# Fitting an antibody to an acidic, partly oily site on a Trm112p-like protein

A surface that mixes carboxylates with hydrocarbon poses a chemical dilemma. Burying its oily side chains is favorable, but covering its acids strips away their water, a cost that hydrogen bonds or opposite charges must repay. The target here, a Trm112p-like protein from Planctomycetota, presented such a surface across its helices, strands and loops.

Target sequence: MIDPNLVSLLRCPLSGGTLQVAQASMVEKINAAISRGELRDRQDQRITEAIDLGLVTTTGDLIYPIRDGIVCMVVDEAIVLPAKMR

Starting antibody Fv: VH: EVQLLESGGGLVQPGGSLRLSCAASGFTFNFIQESWVRQAPGKGLEWVSSIIELLGLTYYADSVKGRFTISRDNSKNTLYLQMNSLRAEDTAVYYCARVYRPTVNTPKITIVWGQGTTVTVSS VL: QAVLTQPASLSASPGASASLTCTLRSGINVGLYRIYWYQQKPGSPPQYLLRYLSNSNKQQGSGVPSRFSGSKDASANAGILLISGLQSEDEADYYCMIWHNGRLVFGGGTKLTVL

Predicted complex (target, then binder):
């Protein structure tokens, strides 16, 4: 069971907006897109490693990757999601 | 040097309940990810449930979703698995596996496993 | 259709090398996934050996001998655990693991016999 109170306290360091845990189907789509070389971070660097989980903005434009239980909350390293994935 | 000790296993009838505990001893630190993994007699490892500590995020294998609940008591540095509606297929040794960072300023992790506690579900 | 496939058994001589494979399902590119390896001796819990994504992104577990190493074979879509200089105490079950679709998935395990 997910505890939404803890996640609901998190804020996007860029916009100040709330973050949501990406569902498994979204993680699967993201990792498929990474496999095809289609995703970049905010520094325009191609993403070359699958994510374990992620925290997505409510607008769906950015996802902060989680690997080994650690969330990367660095704005420049957030993964940019194209509109078709929102 | 962290040591983990599971407890709470035993013999239970189908439909019964058990609560497993995983206590940590030794140097006190924050675990970042904590899991239950089980192993049926003569079989391989099967992931059961995990919690990402700082997010409070819990997730479960499909085979146990709705029946098992993972939780943590930070004051006791103890991980729990509440198991309800037990079935014969849940018979296994249950291990806790807990992840921590042994040193600050590095991305390195350590994964520690307990000795296991045996759950037998039988009429 | 298993996400991870390992051969059930493997035998090798003392002093030789063993190469244990962990093959990912077609459609899951091994190059993108960090692969964790565990050793389990009879009657004992598993122990973390190492994890491997690439030569620049890998980590040996604490106290794990350097004769244990990870790699990948892209043409076989497989992670590899290499054990060189085999010793009798290396006889054990070996499991690979990855994160897949937000969940942890283990391979079926390989029993390594040292003869």
């Amino acid at each position: 069971m997910i505890d939404p109170n803890l996640v609901s306290l998190l804020r996007c360091p860029l916009s100040g907006g709330t973050l949501q845990v990406a569902q498994a189907s979204m993680v699967e789509k993201i990792n498929a897109a990474i496999s095809r070389g289609e995703l970049r971070d905010r520094q325009d660097q191609r993403i070359t490693e699958a994510i374990d989980l992620g925290l997505v903005t409510t607008t769906g434009d950015l996802i902060y990757p989680i690997r080994d239980g650690i969330v990367c909350m660095v704005v420049d390293e957030a993964i940019v999601l194209p509109a078709k994935m929102r | 040097e962290v040591q983990l000790l599971e407890s709470g296993g035993g013999l239970v009838q189908p439909g019964g309940s058990l609560r497993l505990s995983c206590a940590a001893s030794g140097f006190t630190f924050n675990f970042i990810q904590e899991s239950w993994v089980r192993q049926a007699p003569g079989k391989g490892l099967e992931w059961v449930s995990s919690i990402i500590e700082l997010l409070g995020l819990t997730y479960y294998a499909d085979s146990v979703k709705g029946r098992f609940t993972i939780s943590r008591d930070n004051s006791k540095n103890t991980l729990y698995l509440q198991m309800n509606s037990l079935r014969a297929e849940d018979t296994a040794v249950y291990y806790c596996a807990r992840v921590y960072r042994p040193t600050v300023n590095t991305p390195k992790i350590t994964i520690v496993w307990g000795q296991g506690t045996t759950v037998t579900v039988s009429s | 259709q298993a996400v991870l496939t390992q051969p059930a058994s493997l035998s090798a001589s003392p002093g030789a090398s063993a190469s244990l494979t962990c093959t990912l399902r077609s459609g899951i590119n091994v190059g993108l996934y960090r692969i964790y390896w565990y050793q389990q001796k009879p009657g004992s819990p598993p122990q973390y050996l190492l994890r491997y994504l690439s030569n620049s992104n890998k980590q040996q577990g604490s106290g794990v001998p350097s004769r244990f190493s990870g790699s990948k074979d892209a043409s076989a879509n497989a992670g590899i655990l290499l054990i060189s200089g085999l010793q009798s105490e290396d006889e054990a079950d070996y499991y690979c693991m990855i994160w897949h679709n937000g969940r942890l998935v283990f391979g079926g395990g390989t029993k390594l016999t040292v003869l």

All structures and outcomes here were computed by a structure prediction model rather than measured, so real binding may differ.

Binder residues carry the label VH or VL, and unlabelled residues belong to the target. Numbering runs sequentially along each chain, not by an antibody scheme. Each candidate was made from and compared with the parent, the best design up to that point.

In the starting model, VH laid nonpolar side chains against target Val21, Leu53, Ile66, Gly69 and Ile70. VL faced the acids Glu49, Asp52 and Asp68 and the helix bearing Glu28, Ile34 and Ser35.

## 1. VH Ile52→Ser + VL Asn101→Ile

This pair was predicted to be harmful. VH Ile52 had rested against Gly69, which the smaller serine only grazed, while VL Ile101 exchanged contact with Glu28 for a backbone hydrogen bond to Asp52. The binder shifted, reaching Ile2 and Asp3 but losing contacts with Ile70, Val21 and Thr48. Neither substitution could be blamed individually.

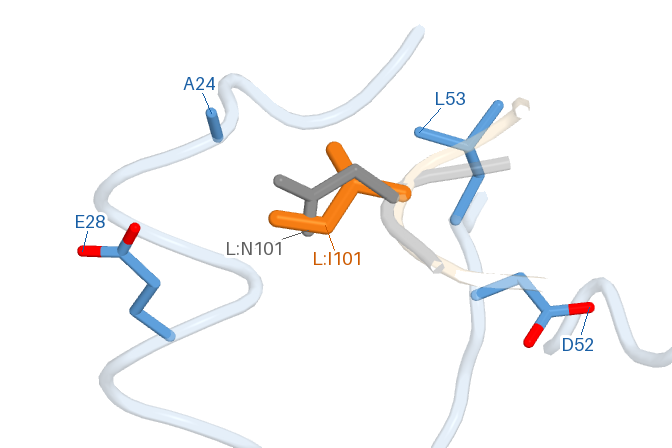
VL Asn101→Ile near target Ala24, Glu28, Asp52 and Leu53, with the old binder laid onto the new pose, the old side chain gray, the new one orange and target residues blue. In every panel, a dashed line is a polar contact in that particular model; the text follows the consensus of the predictions, so the two can differ.

## 2. VH Thr58→Leu + VL Arg51→Tyr

Together, these were predicted to be very harmful, and the model could no longer place the binder reliably. VH Thr58 had made no consistent target contact, whereas the framework residue VL Arg51 had formed a salt bridge with Asp68. Removing that positive charge was the likelier cause, although it was not tested alone.

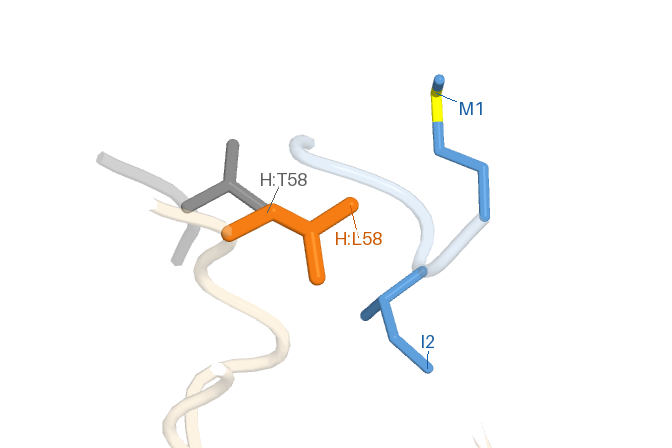
VH Thr58→Leu with target Met1 and Ile2.

## 3. VL Trp99→Tyr + VL Gly102→Asn

The prediction for this CDR-L3 pair was also strongly harmful. VL Trp99 had hydrogen-bonded to Asp52 and lain against it and Leu53, while VL Gly102 had skimmed the same residues. Asparagine may have crowded a spot suited to glycine, but no dependable complex emerged in which to check.

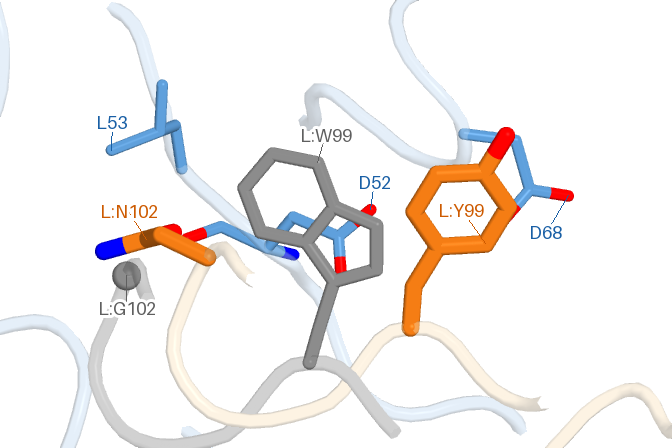
VL Trp99→Tyr + VL Gly102→Asn with target Asp52, Leu53 and Asp68.

## 4. VH Ile52→Leu

This conservative substitution was predicted to be harmful. Both isomers sat against Gly69, so the contacts did not explain the difference.

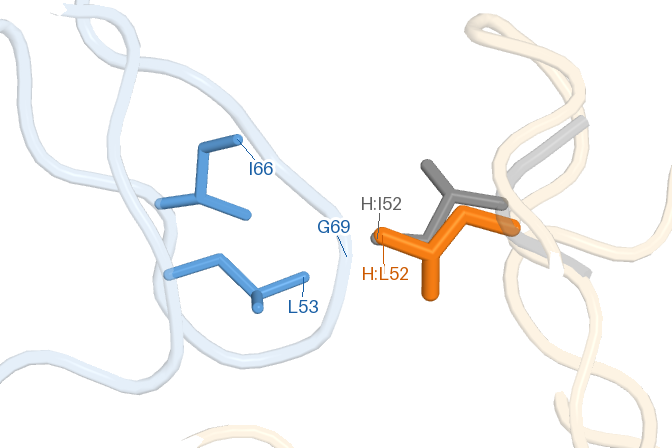
VH Ile52→Leu beside target Leu53, Ile66 and Gly69.

## 5. VL Leu53→Phe + VL Asn101→Leu

The combination was predicted to be helpful and became the parent. VL Phe53 lay against Glu49, as leucine had. VL Leu101 kept the contact with Glu28, added Val27 and hydrogen-bonded to Asp52 through its backbone.

Nearby, VL Leu32 settled against Ala50 and VL Arg34 against Glu49 and Asp68, although VL Trp99 left Leu53. Leucine plausibly suited the nonpolar Val27 better than asparagine had, but the credit belonged to the pair.

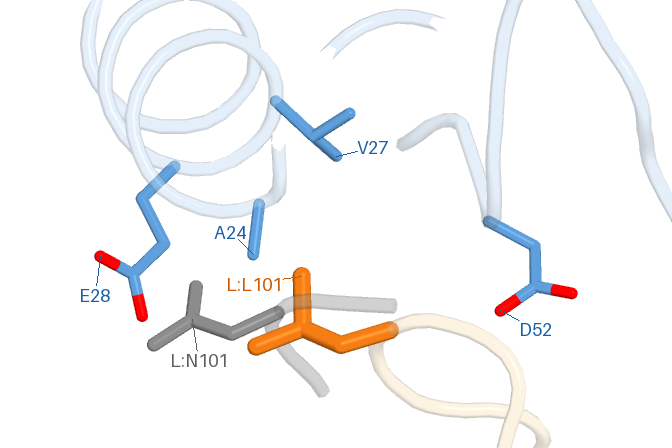
VL Asn101→Leu with target Ala24, Val27, Glu28 and Asp52.

## 6. VL Phe53→Asn

Asparagine here was predicted to be harmful. It replaced the ring's contact with Glu49 by a hydrogen bond, and VL Arg34 stopped pressing against that glutamate. A hydrogen bond must compete with water, so it may have been worth less than covering the glutamate's hydrocarbon stem.

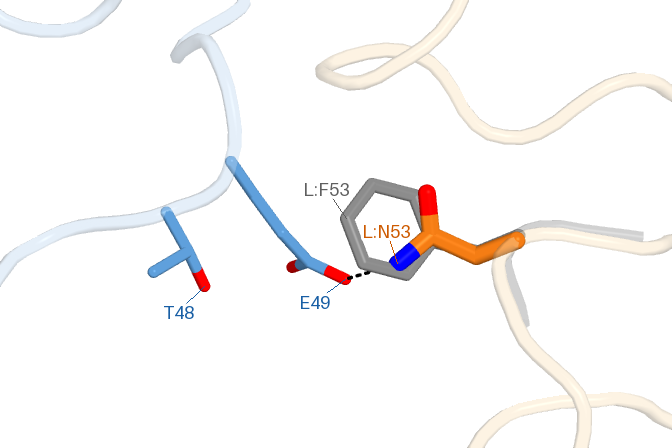
VL Phe53→Asn next to target Thr48 and Glu49.

## 7. VH Leu55→Asp

This substitution was predicted to be severely harmful. The CDR-H2 leucine had nestled against Val7 and Ile66 while its backbone hydrogen-bonded to that of Leu6. Aspartate kept only a faint touch on Val7. A carboxylate is costly to bury among hydrocarbons, which probably explained its retreat, and a new contact between VH Leu54 and Val71 did not compensate.

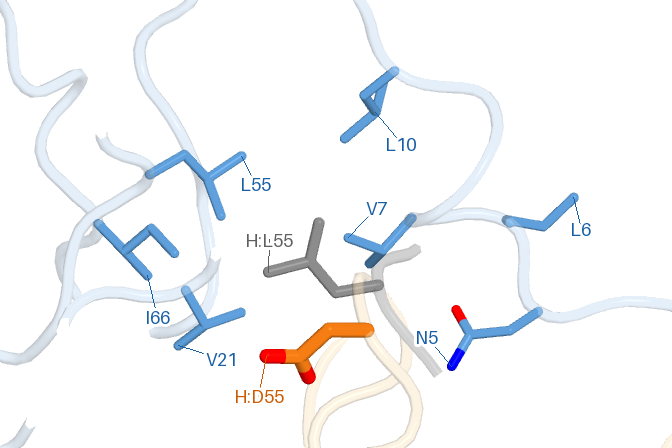
VH Leu55→Asp among target residues including Leu6, Val7, Leu55 and Ile66.

## 8. VL Leu101→Gly

Removing this side chain was predicted to be harmful. Glycine gave up leucine's hold on Val27 and Glu28 and its backbone bond to Asp52, merely brushing the helix. VL Arg34 and VL Trp99 gained polar contacts with Asp52, to no net benefit. This single substitution suggested that covering the helix mattered, though glycine may also have loosened the loop.

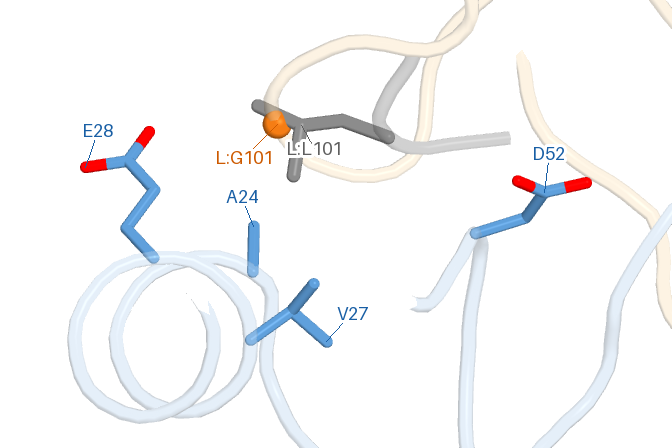
VL Leu101→Gly with target Ala24, Val27, Glu28 and Asp52.

## 9. VL Phe53→Val + VL Leu101→Trp

The model predicted this pair to be very harmful. VL Val53 still met Glu49, but VL Trp101 retained only Glu28, losing Val27 and the bond to Asp52. VL Arg34 also came close to the like-charged Arg67. Tryptophan may have been too bulky for the helix face, although shrinking VL 53 could have contributed.

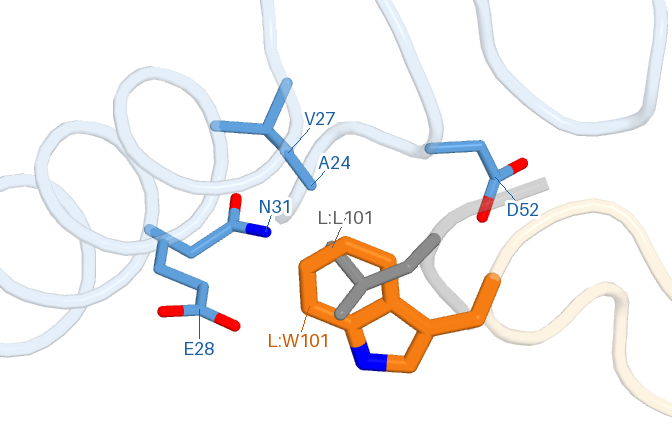
VL Leu101→Trp with target Ala24, Val27, Glu28, Asn31 and Asp52.

## 10. VL Arg34→Ser

Serine was predicted to be harmful at this CDR-L1 position. Arginine had lain against Glu49 and Asp68 and formed salt bridges with them, whereas short, neutral serine hardly reached either. VH also rearranged, gaining backbone bonds to Gly69 and Val71 but losing side-chain contacts with Ile66, Gly69 and Ile70. The acidic patch appeared to favor a long, positive partner.

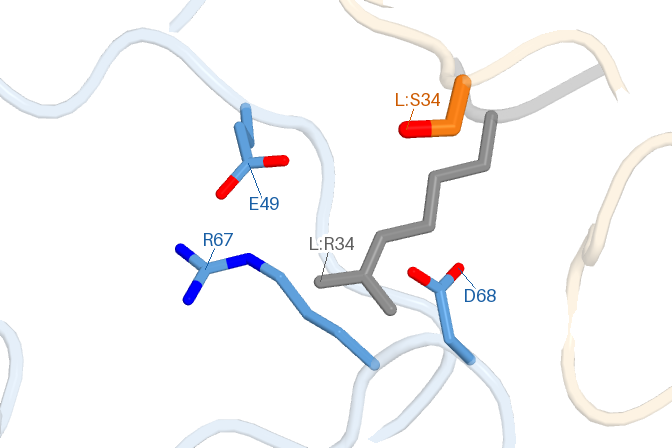
VL Arg34→Ser facing target Glu49, Arg67 and Asp68.

## 11. VL Asn29→His

This change was predicted to be harmless but brought no clear gain, so the parent stayed. Both side chains only grazed Ser35, consistent with a tolerant position at the rim.

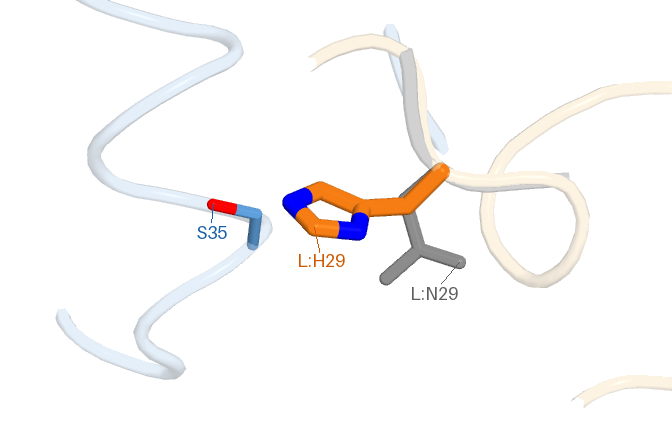
VL Asn29→His near target Ser35.

## 12. VL Leu32→Trp + VL Arg34→Tyr

These aromatic substitutions were predicted to be highly harmful, leaving the binder without a reliable placement. VL Leu32 had fitted against Ile34, Ser35 and Ala50, with a backbone bond to Ala50, and VL Arg34 had paired with Glu49 and Asp68. Added bulk and lost charge were both plausible causes.

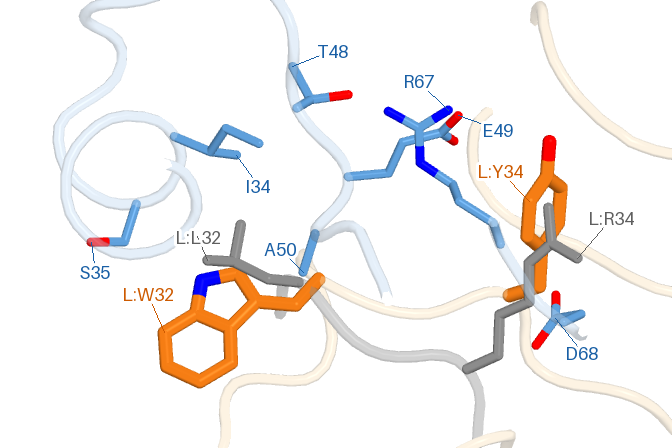
VL Leu32→Trp + VL Arg34→Tyr with target residues including Ile34, Ser35, Glu49, Ala50 and Asp68.

## 13. VL His100→Asp

Aspartate was predicted to be harmless, leaving the design about level, and was not kept. Histidine had scarcely met Asp52, while the new residue hydrogen-bonded to it through the backbone. Elsewhere, VH Leu55 lost Ile66. A backbone contact need not bring the carboxylates together, which may explain why the extra acid was tolerated.

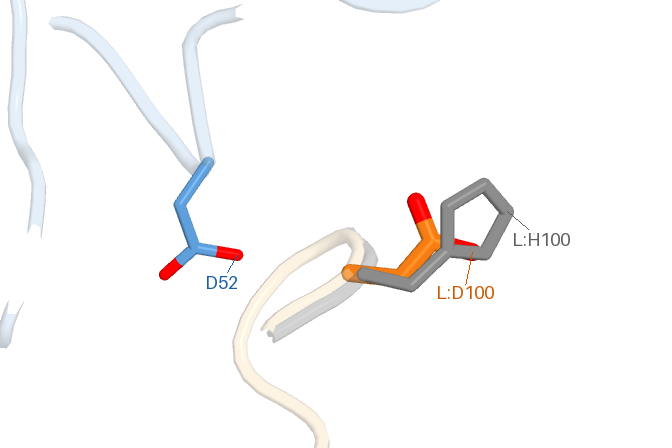
VL His100→Asp beside target Asp52.

## 14. VL Trp99→Asn

This substitution was predicted to be helpful and was carried forward. In the parent, tryptophan had leaned on Asp52 and Asp68 without a hydrogen bond. Asparagine let go of Asp68 but stayed against Asp52 and hydrogen-bonded to it, suggesting that a compact amide suited this carboxylate.

The benefit may also have come partly from VH. There, VH Gln33 gained a bond to the Gly69 backbone, and VH Leu55 traded Ile66 for target Leu55 and Val71.

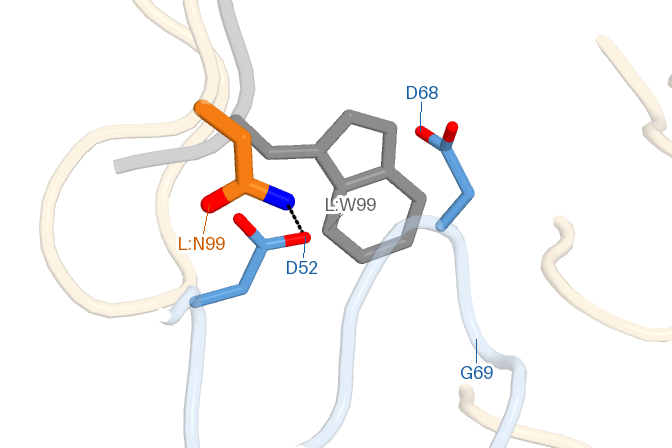
VL Trp99→Asn with target Asp52, Asp68 and Gly69.

## 15. VH Ile51→Val + VL Phe53→Trp

The pair was predicted to be harmless, with no real advantage, and the parent was retained. VH Val51 reached Ile2, where isoleucine had made no lasting contact, and VL Trp53 covered Thr48 as well as Glu49. A larger ring seemed acceptable, but extra contacts did not guarantee a better design.

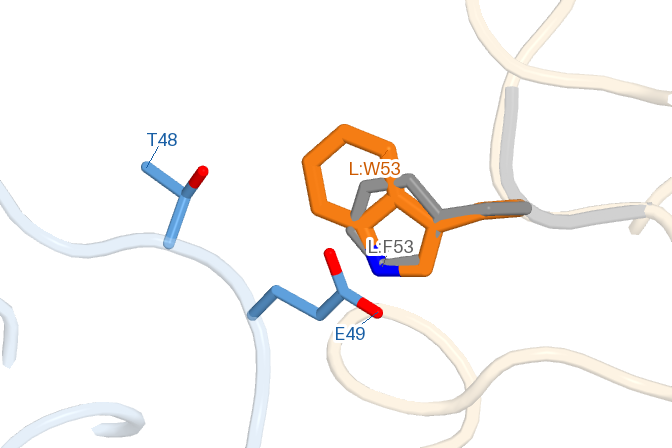
VL Phe53→Trp next to target Thr48 and Glu49.

## 16. VL Leu32→Asn + VL Gly102→Phe

This candidate's substitutions were predicted to be very harmful, and no trustworthy complex resulted. VL Leu32 had covered Ile34 and Ser35, and in this parent VL Gly102 had shared a backbone hydrogen bond with Asp52. Asparagine may have been too polar for Ile34, or phenylalanine may have blocked the close approach of the backbones.

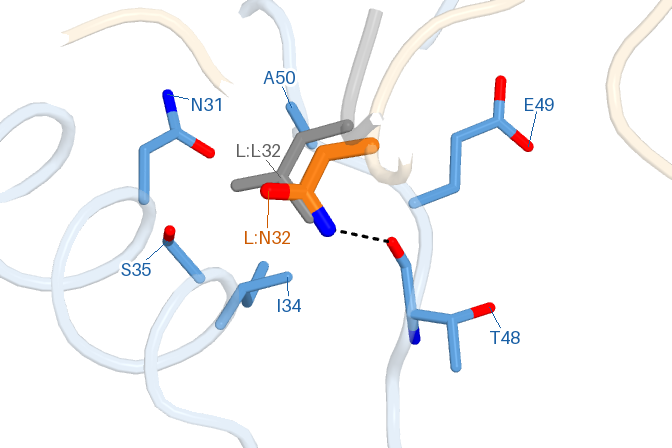
VL Leu32→Asn with target residues including Asn31, Ile34, Ser35 and Ala50.

## 17. VH Ile32→Val + VL Leu32→Ile

These modest changes were predicted to be helpful, giving a new parent. VH Val32 kept Ile70 and added Gly69. VL Ile32 preserved the backbone bond to Ala50 and extended its contacts from Ile34 and Ser35 to Asn31 and Ala50.

Around them, VL Asn29 hydrogen-bonded to Ser35, VL Asn57 did so to Glu49, and VL Phe53 reached Thr48. Both positions stayed nonpolar, so a better fit of shape was the likely reason, though their contributions were not separated.

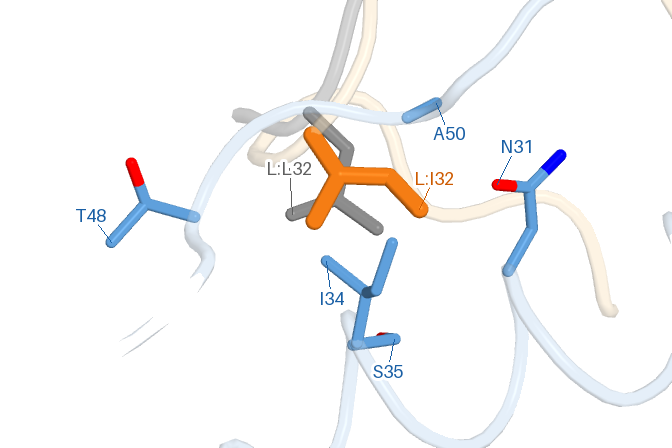
VL Leu32→Ile with target Asn31, Ile34, Ser35, Thr48 and Ala50.

## 18. VH Ile52→Leu + VL Leu101→Ile

Swapping these isomers was predicted to be harmless but no improvement, and they were not adopted. VH Leu52 still met Gly69, and VL Ile101 added Ala24 to Val27 and Glu28, while CDR-H2 lost contacts with target Leu55 and Val71. VH Leu52 alone had been unfavorable in candidate 4, so either VL Ile101 offset it or the newer parent accommodated it better.

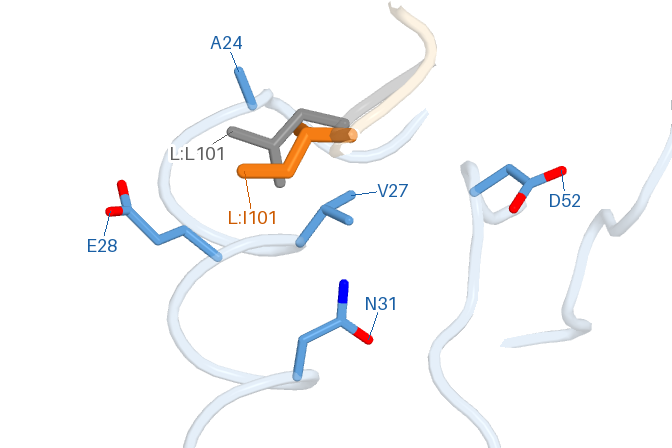
VL Leu101→Ile with target Ala24, Val27, Glu28, Asn31 and Asp52.

## The resulting design

Candidate 17 was the best overall, predicted to be far better than the start, with a confidently modelled interface. It carried VH Ile32→Val + VL Leu32→Ile + VL Leu53→Phe + VL Trp99→Asn + VL Asn101→Leu.

Final sequence: VH: EVQLLESGGGLVQPGGSLRLSCAASGFTFNFVQESWVRQAPGKGLEWVSSIIELLGLTYYADSVKGRFTISRDNSKNTLYLQMNSLRAEDTAVYYCARVYRPTVNTPKITIVWGQGTTVTVSS VL: QAVLTQPASLSASPGASASLTCTLRSGINVGIYRIYWYQQKPGSPPQYLLRYFSNSNKQQGSGVPSRFSGSKDASANAGILLISGLQSEDEADYYCMINHLGRLVFGGGTKLTVL

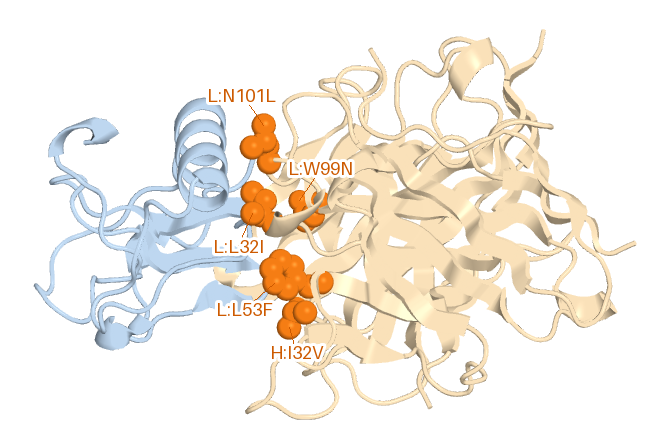
The whole final complex, with the target pale blue, the binder pale orange and side chains that differ from the start as orange spheres.

## What this target wanted from a binder

The predictions favored medium-sized aliphatic side chains over the oily patches. VH Leu55 covered target Val7, Leu55 and Val71, with VH Val32 and VH Ile52 around Gly69. Along the helix, VL Ile32 met Ile34, and VL Leu101 met Val27 and Glu28.

At the acids, they favored positive charge and hydrogen-bond donors: VL Arg34 for Glu49, Asp52 and Asp68, VL Asn99 for Asp52, and probably VL Arg51 for Asp68. An aromatic ring at VL 53 served Glu49 better than an amide did.

The changes to avoid were an acid at VH 55, loss of the arginine at VL 34, and glycine at VL 101. Large rings at VL 32 or VL 101 and replacements for VL Gly102 also looked risky, although they were tried only in pairs. VL 29 and VL 100 each tolerated the substitution tried, without predicted gain.